The starting design is a 119-residue nanobody that sits against a mostly helical surface of avian LYR motif-containing protein 2, touching it with all three CDR loops.

Target sequence: MAASRLPPSTLTLRQFLRRQQVLQLYRRILRALRDVPAEADRRHLQQWAREEFRRNKDATEEDAIRMMITQGHMQLRELQKALKLAKS

Starting binder sequence: QLQLQESGPGLVKPSETLSLTCTVSGGSVNSLVAYWGWIRQPPGKGLEWIGHINWKGNTKYEPSLENRVTISVDTSKNQFSLKLSSVTAADTAVYYCARKFNIIRAPHRGQGTLVTVSS

Predicted starting complex, target first:
């Protein structure tokens, strides 16, 4: 019964890097959301982002992870664009 | 607890303008992270996107409807509206207003209102 890959090292290098990409993405989204001026919108989006991270933090399906990362970067760019325009 | 309530005439004559208003409570139409939109469902068919408007007043419309549709916002009443001109029987549908946050895939929809185009 070999279970030698269950500690943090049980993830392949690829899986580990993907998890770090997901973590980094959600940190950036939460950071950007701090600048949303309306408190109700900010709290709703922050709660959504935290729940989305919780739901996805242990994802192992590579195609699903890639899609999530791509979608999240697009969403982050749209949010940052809206925040930048609100300041001009 | 966002609430979206559609209002307007349930019957519109052919060639006239369909006019609907969505009243927003529990949120602001000025939200910079939201798009305010209209979708419809003709009898026996699926949902069709009509268009939306953002906080700066920028609109985007379904190409086939583009020359007949106007979506606008009244910030003083916290409302947004749809005008669809030159209607025909093909425009008979249940009309829904909706909020889409740019980072959340699923929109929040109102309950819908039936608009019938008939003589």
């Amino acid at each position: 019964m070999a279970a030698s890959r269950l500690p943090p090292s049980t993830l392949t290098l690829r899986q580990f890097l993907r998890r770090q990409q997901v973590l980094q993405l959600y940190r950036r989204i939460l950071r950007a959301l701090r600048d949303v001026p309306a408190e109700a919108d900010r709290r709703h989006l922050q709660q959504w982002a935290r729940e989305e991270f919780r739901r996805n933090k242990d994802a192992t399906e590579e195609d699903a992870i890639r899609m999530m990362i791509t979608q999240g970067h697009m969403q982050l760019r749209e949010l940052q664009k809206a925040l930048k325009l609100a300041k001009s | 607890q966002l609430q979206l309530q559609e209002s307007g005439p349930g019957l519109v004559k052919p060639s006239e303008t369909l006019s609907l208003t969505c009243t927003v409570s529990g949120g602001s139409v000025n939200s910079l992270v939201a798009y305010w939109g209209w979708i419809r469902q003709p009898p026996g068919k699926g949902l069709e996107w009509i268009g939306h408007i953002n906080w700066k007043g920028n609109t985007k419309y379904e190409p086939s409807l583009e020359n007949r549709v106007t979506i606008s916002v009244d910030t003083s009443k916290n409302q947004f509206s749809l005008k669809l001109s030159s209607v025909t029987a093909a425009d008979t549908a249940v009309y829904y207003c909706a909020r889409k946050f740019n980072i959340i895939r699923a929109p929040h929809r109102g309950q819908g209102t039936l608009v019938t185009v008939s003589s």

Every structure and binding outcome here is predicted, not measured. Numbering runs sequentially along each chain and follows no antibody scheme.

In CDR1, S31 hydrogen-bonds to target D41, L32 rests on target P37, A82 and L83, and V33 meets target V36, D41 and L45. W55 of CDR2 covers target L85 and A86. In CDR3, F101 lies against target D41, H44 and L45, and I104 against target L45 and W48. Binder I103 contacts target L33, L45, W48 and Q75, with a backbone hydrogen bond to that glutamine.

Against the starting design, S31H likely loses on binding. The serine hydrogen-bonds to target D41, and a bulkier imidazole may be unable to take its place. The variant has no reliable pose to confirm this, and the start remains the current lead.

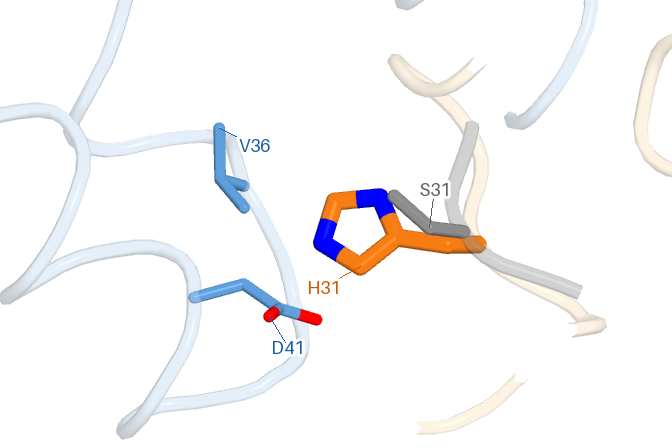
S31H near target V36 and D41, with the old side chain gray, the new one orange and target residues blue. The close-ups each come from a single predicted structure, whose polar contacts are dashed; the description keeps to bonds found in a majority of the models.

Within the binder, the paired swaps K56W and F101K decrease predicted affinity. K56 in CDR2 only grazes target L85, whereas F101 lies against target D41, H44 and L45. Losing that ring is a plausible cause, but the swaps come together and neither new side chain is placed with confidence.

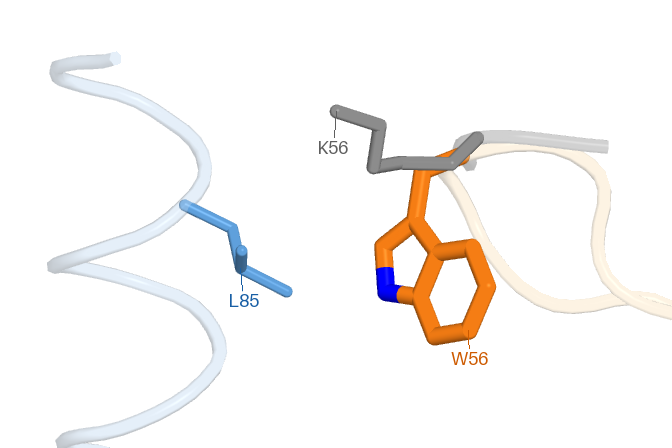
K56W beside target L85, with the variant laid onto the earlier design's pose.

The I103M swap is predicted to help binding. Methionine keeps this CDR3 position's contacts with target L45, W48 and Q75, including the backbone hydrogen bond, and trades target L33 for I29. Its flexible, nonpolar chain may settle more easily among these residues. This variant becomes the current lead.

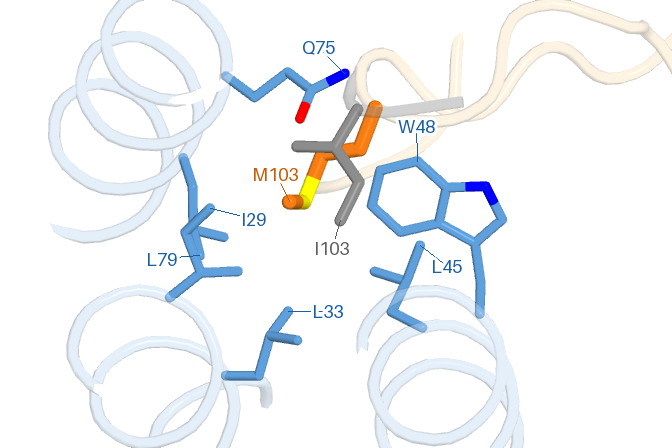
I103M among target I29, L33, L45, W48, Q75 and L79.

Against the current lead, S31T is expected to lose heavily on binding. Threonine retains a hydroxyl that could in principle bond to target D41, yet no dependable pose emerges. Its extra methyl may crowd the site or turn the hydroxyl away.

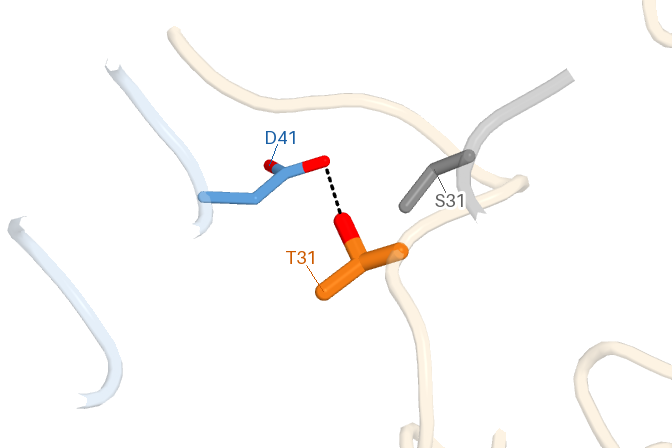
S31T beside target D41.

The V33T change lowers the binder's expected affinity. Valine sits against target V36, D41 and L45. Threonine has nearly the same shape, so although its placement is uncertain, the cost may come from putting a hydroxyl into a largely nonpolar contact.

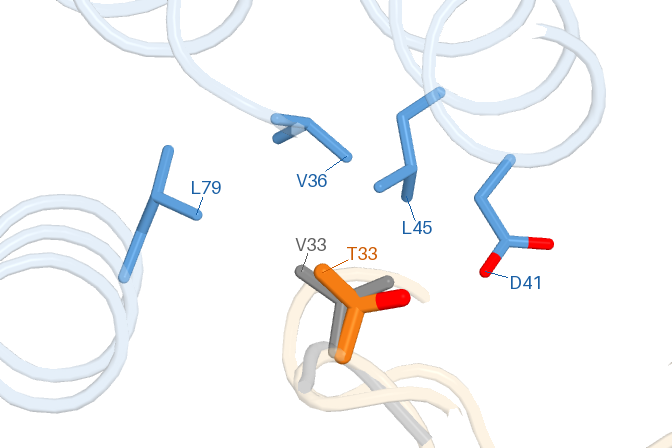
V33T with target V36, D41, L45 and L79.

When S31R is modelled, it hurts binding badly. Arginine might seem a natural partner for target D41, but the prediction settles on no clear arrangement. The long side chain probably fits poorly where serine makes a short hydrogen bond.

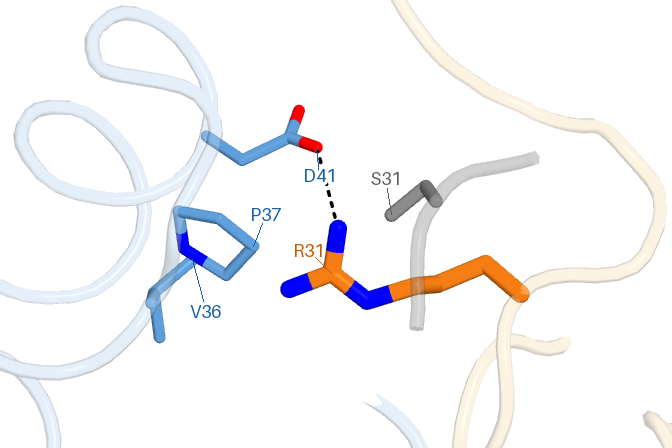
S31R near target V36, P37 and D41.

Compared with the current lead, I104H is predicted to bind less well. The isoleucine in CDR3 leans on target L45 and W48. Histidine cannot be positioned reliably, and its more polar ring may be a poorer match for that greasy patch.

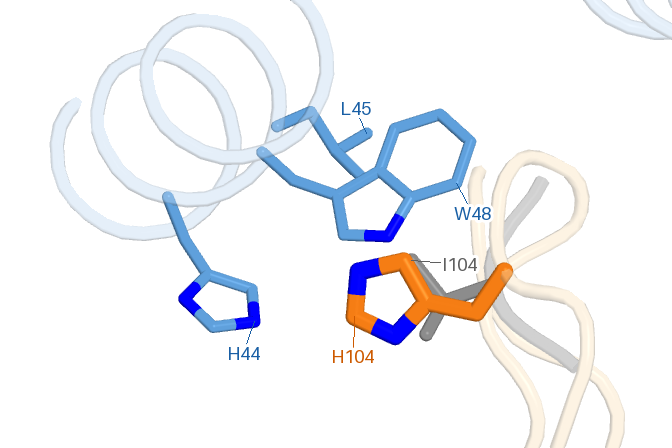
I104H with target H44, L45 and W48.

On its own, F101K sharply decreases predicted affinity. It removes the ring lying on target D41, H44 and L45 and leaves no trustworthy pose. A positive charge near the aspartate apparently cannot substitute for a broad aromatic surface.

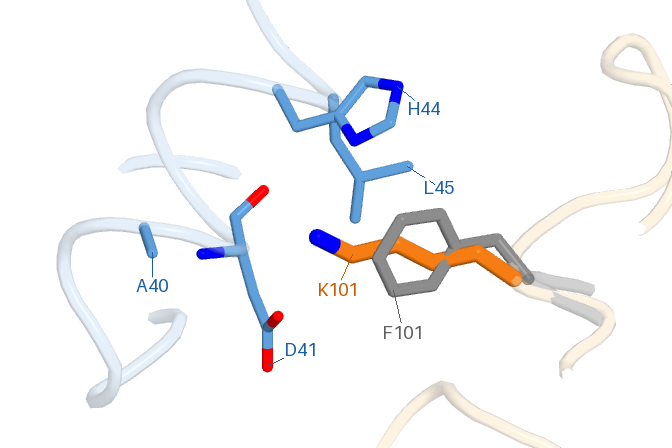
F101K laid onto the earlier design's pose, near target A40, D41, H44 and L45.

K56E neither helps nor hurts computed binding. Lysine and glutamate both just brush target L85, which suggests that charge matters little at this edge of the interface. The current lead keeps K56.

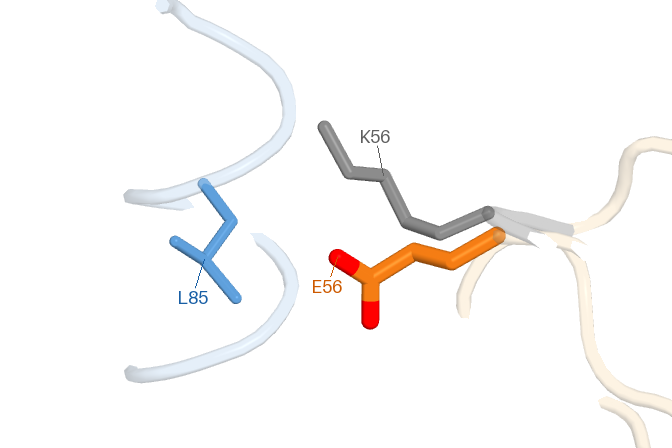
K56E beside target L85.

Against the current lead, S31K loses on predicted binding by a wide margin. No convincing pose shows lysine replacing the serine's bond to target D41. Histidine, threonine, arginine and lysine are all larger than serine, so limited room is a reasonable common explanation.

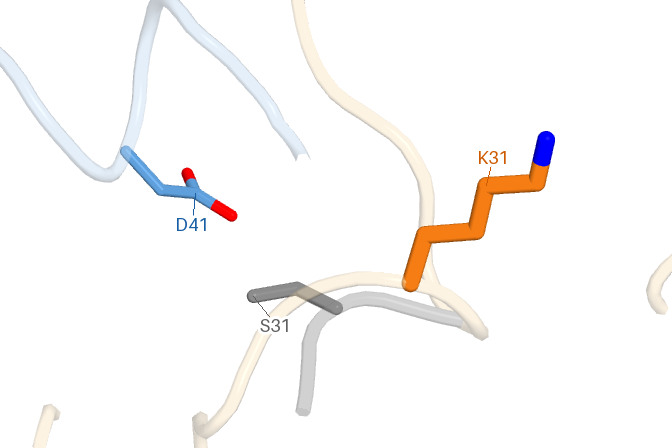
S31K and target D41, with the variant overlaid on the earlier design's pose.

Together, L32F and F101Y reduce the binder's modelled affinity. F32 keeps the leucine's contacts with target P37, A82 and L83 and adds A86. Binder Y101 keeps the old ring's contacts and gains a hydrogen bond to target D41. However, binder V33 loses touch with target V36, so the added bulk may shift CDR1. This variant alone cannot assign the cost to either swap.

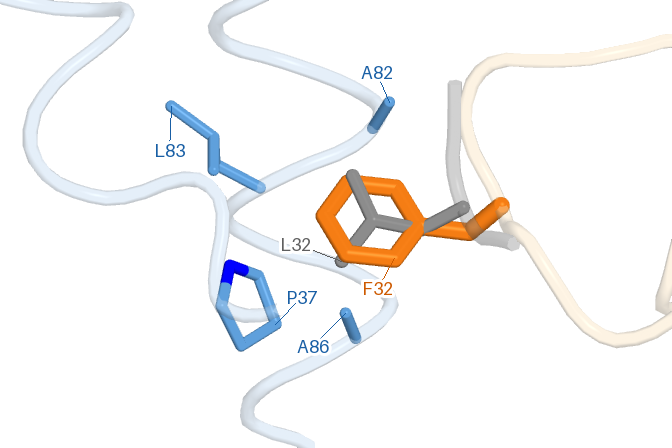
L32F among target P37, A82, L83 and A86.

Combining F101S with I104N is predicted to hurt binding severely. The original side chains together cover target D41, H44, L45 and W48. Their polar replacements have no well-defined placement and presumably leave much of that surface uncovered, though the share due to each is unknown.

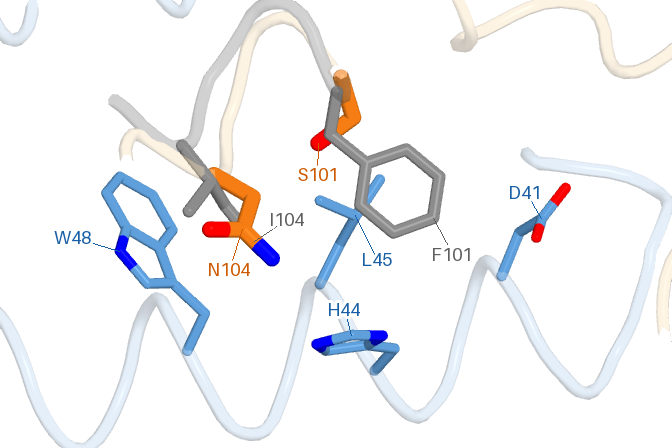
F101S and I104N laid onto the earlier design's pose, with target D41, H44, L45 and W48.

Set against the current lead, F101T is expected to bind far more weakly. As with lysine, the pose becomes uncertain once the ring is gone. Threonine is probably too small to span target D41, H44 and L45 as phenylalanine does.

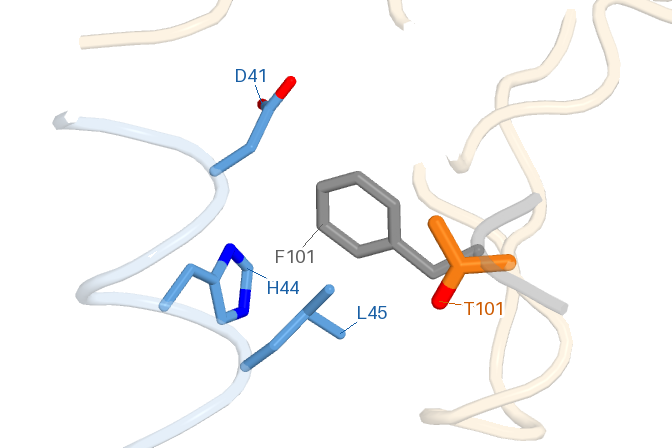
F101T overlaid on the earlier design's pose, beside target D41, H44 and L45.

L32F alone greatly decreases expected affinity. Leucine fits against target P37, A82 and L83, while phenylalanine gives no reliable pose here and may be too bulky. The loss is milder when F101Y accompanies it, hinting that the tyrosine partly compensates.

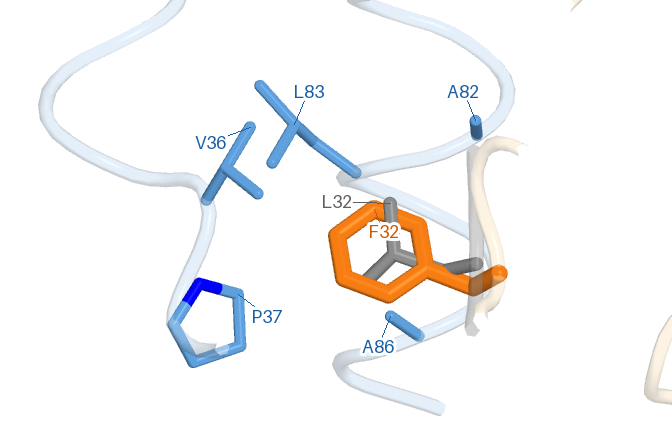
L32F with target V36, P37, A82, L83 and A86.

In the prediction, M103Y hurts binding substantially. Methionine nestles among target I29, L45, W48 and Q75. Tyrosine's position is unresolved, but a rigid ring with a polar tip may not suit a pocket that accepts isoleucine and methionine.

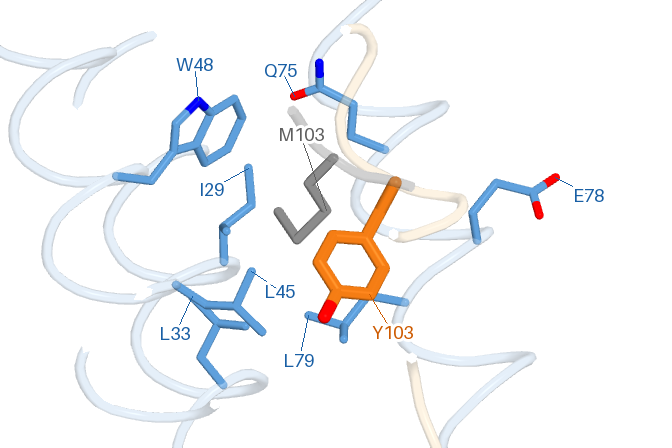
M103Y among target I29, L33, L45, W48, Q75, E78 and L79.

Against the current lead, V33L loses on computed binding. Leucine is nonpolar like valine, but longer and branched farther out. With no firm pose to inspect, the tentative reading is that the space by target V36, D41 and L45 selects for shape as well as greasiness.

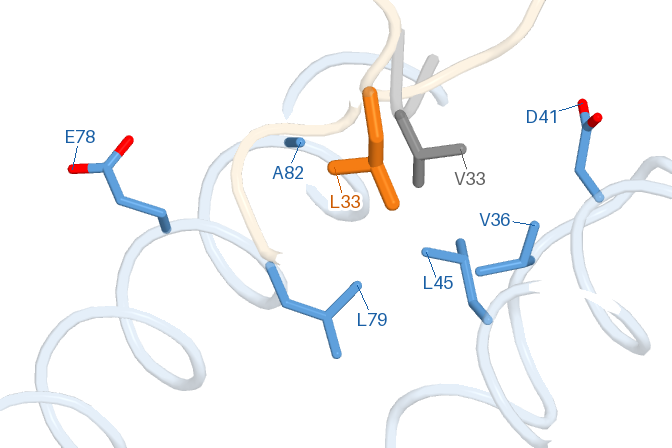
V33L near target V36, D41, L45, E78, L79 and A82.

Within the binder, L32V and M103I together increase predicted affinity. V32 keeps target P37, gives up A82 and L83, and picks up A86. The restored I103 trades target I29 for L79 while retaining L45, W48 and the backbone bond to Q75. Both swaps carry forward into the current lead, which now differs from the start only by L32V. That points indirectly to the smaller residue at binder position 32, which may let the loops seat better.

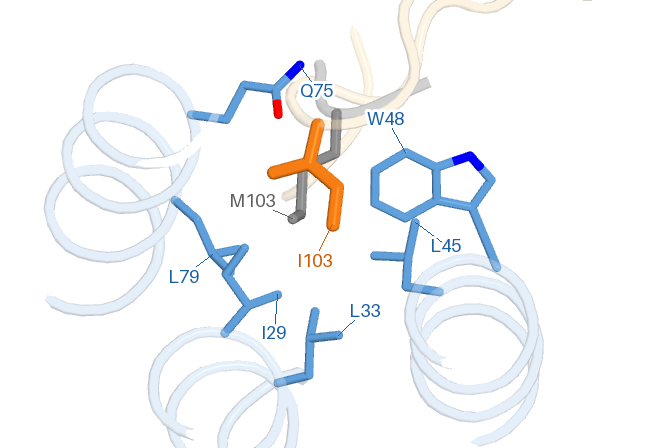
M103I among target I29, L33, L45, W48, Q75 and L79.

Evaluated on this new lead, V33L is predicted to hurt binding greatly. Valine's fit against target V36, D41 and L45 again gives way to an uncertain pose. Shrinking neighboring binder position 32 does not appear to make room for leucine.

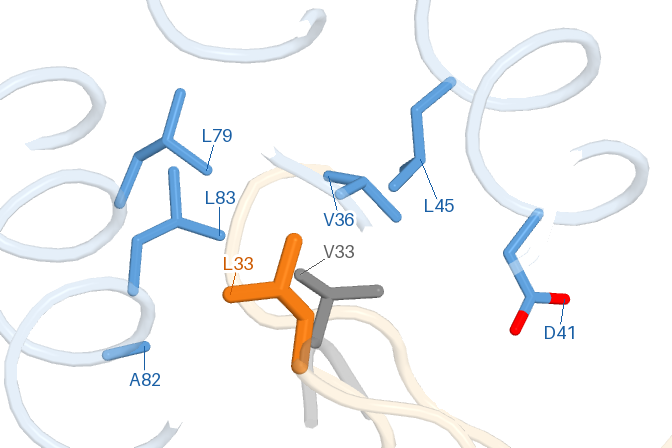
V33L with target V36, D41, L45, L79, A82 and L83.

Against the current lead, N102V is predicted to win on binding by a large margin. The asparagine in CDR3 only skims target E78, L79 and A82, whereas valine presses against E78 and L79. Binder K56 also closes onto target L85. A compact nonpolar side chain probably suits the leucine and the glutamate's hydrocarbon stem, and may draw the binder closer along this helix. The swap is kept.

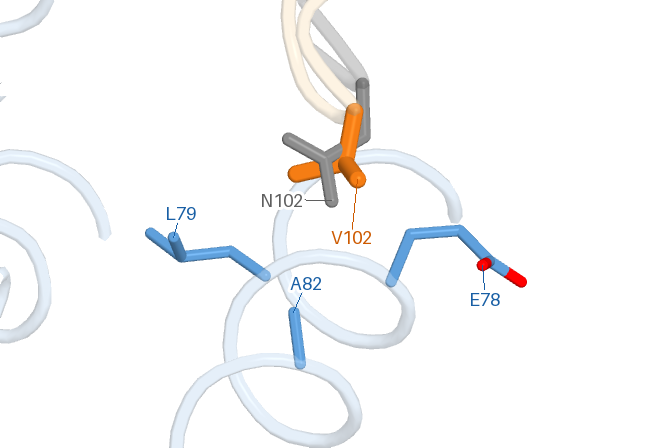
N102V beside target E78, L79 and A82.

The best design overall carries L32V and N102V. It is predicted to bind far better than the start, and its interface is modelled with confidence.

Final binder sequence: QLQLQESGPGLVKPSETLSLTCTVSGGSVNSVVAYWGWIRQPPGKGLEWIGHINWKGNTKYEPSLENRVTISVDTSKNQFSLKLSSVTAADTAVYYCARKFVIIRAPHRGQGTLVTVSS

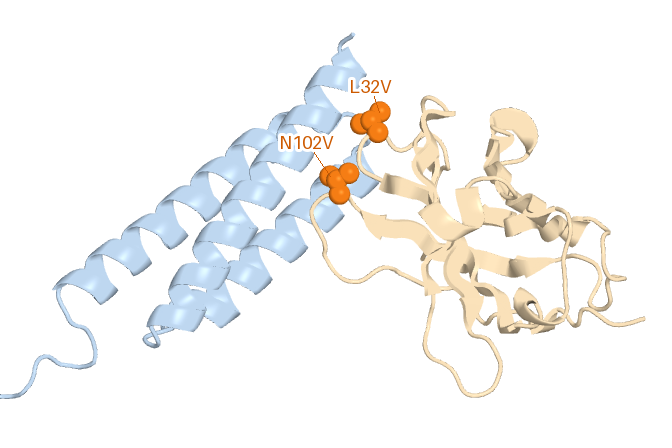
The whole final complex, with the target pale blue, the binder pale orange and the side chains changed by L32V and N102V as orange spheres.

For this target, the predictions favor a closely fitted, mostly nonpolar interface around its L45, W48 and L79. In CDR3 that means an aromatic ring at 101, valine at 102, and aliphatic side chains at 103 and 104. Position 103 accepts isoleucine or methionine, both of which keep the backbone hydrogen bond to target Q75. In CDR1 they favor a small serine at 31 to bond with target D41, and compact valines at 32 and 33. In CDR2, W55 covers target L85 and A86 but is never varied, while position 56 tolerates a charge reversal when it only grazes the target.

The predictions disfavor enlarging binder positions 31 to 33, placing tyrosine at 103, and replacing the nonpolar side chains at 33, 101 or 104 with small polar or charged ones. Adding a positive charge near target D41 fares poorly from both binder positions 31 and 101, so fit appears to count for more here than charge pairing.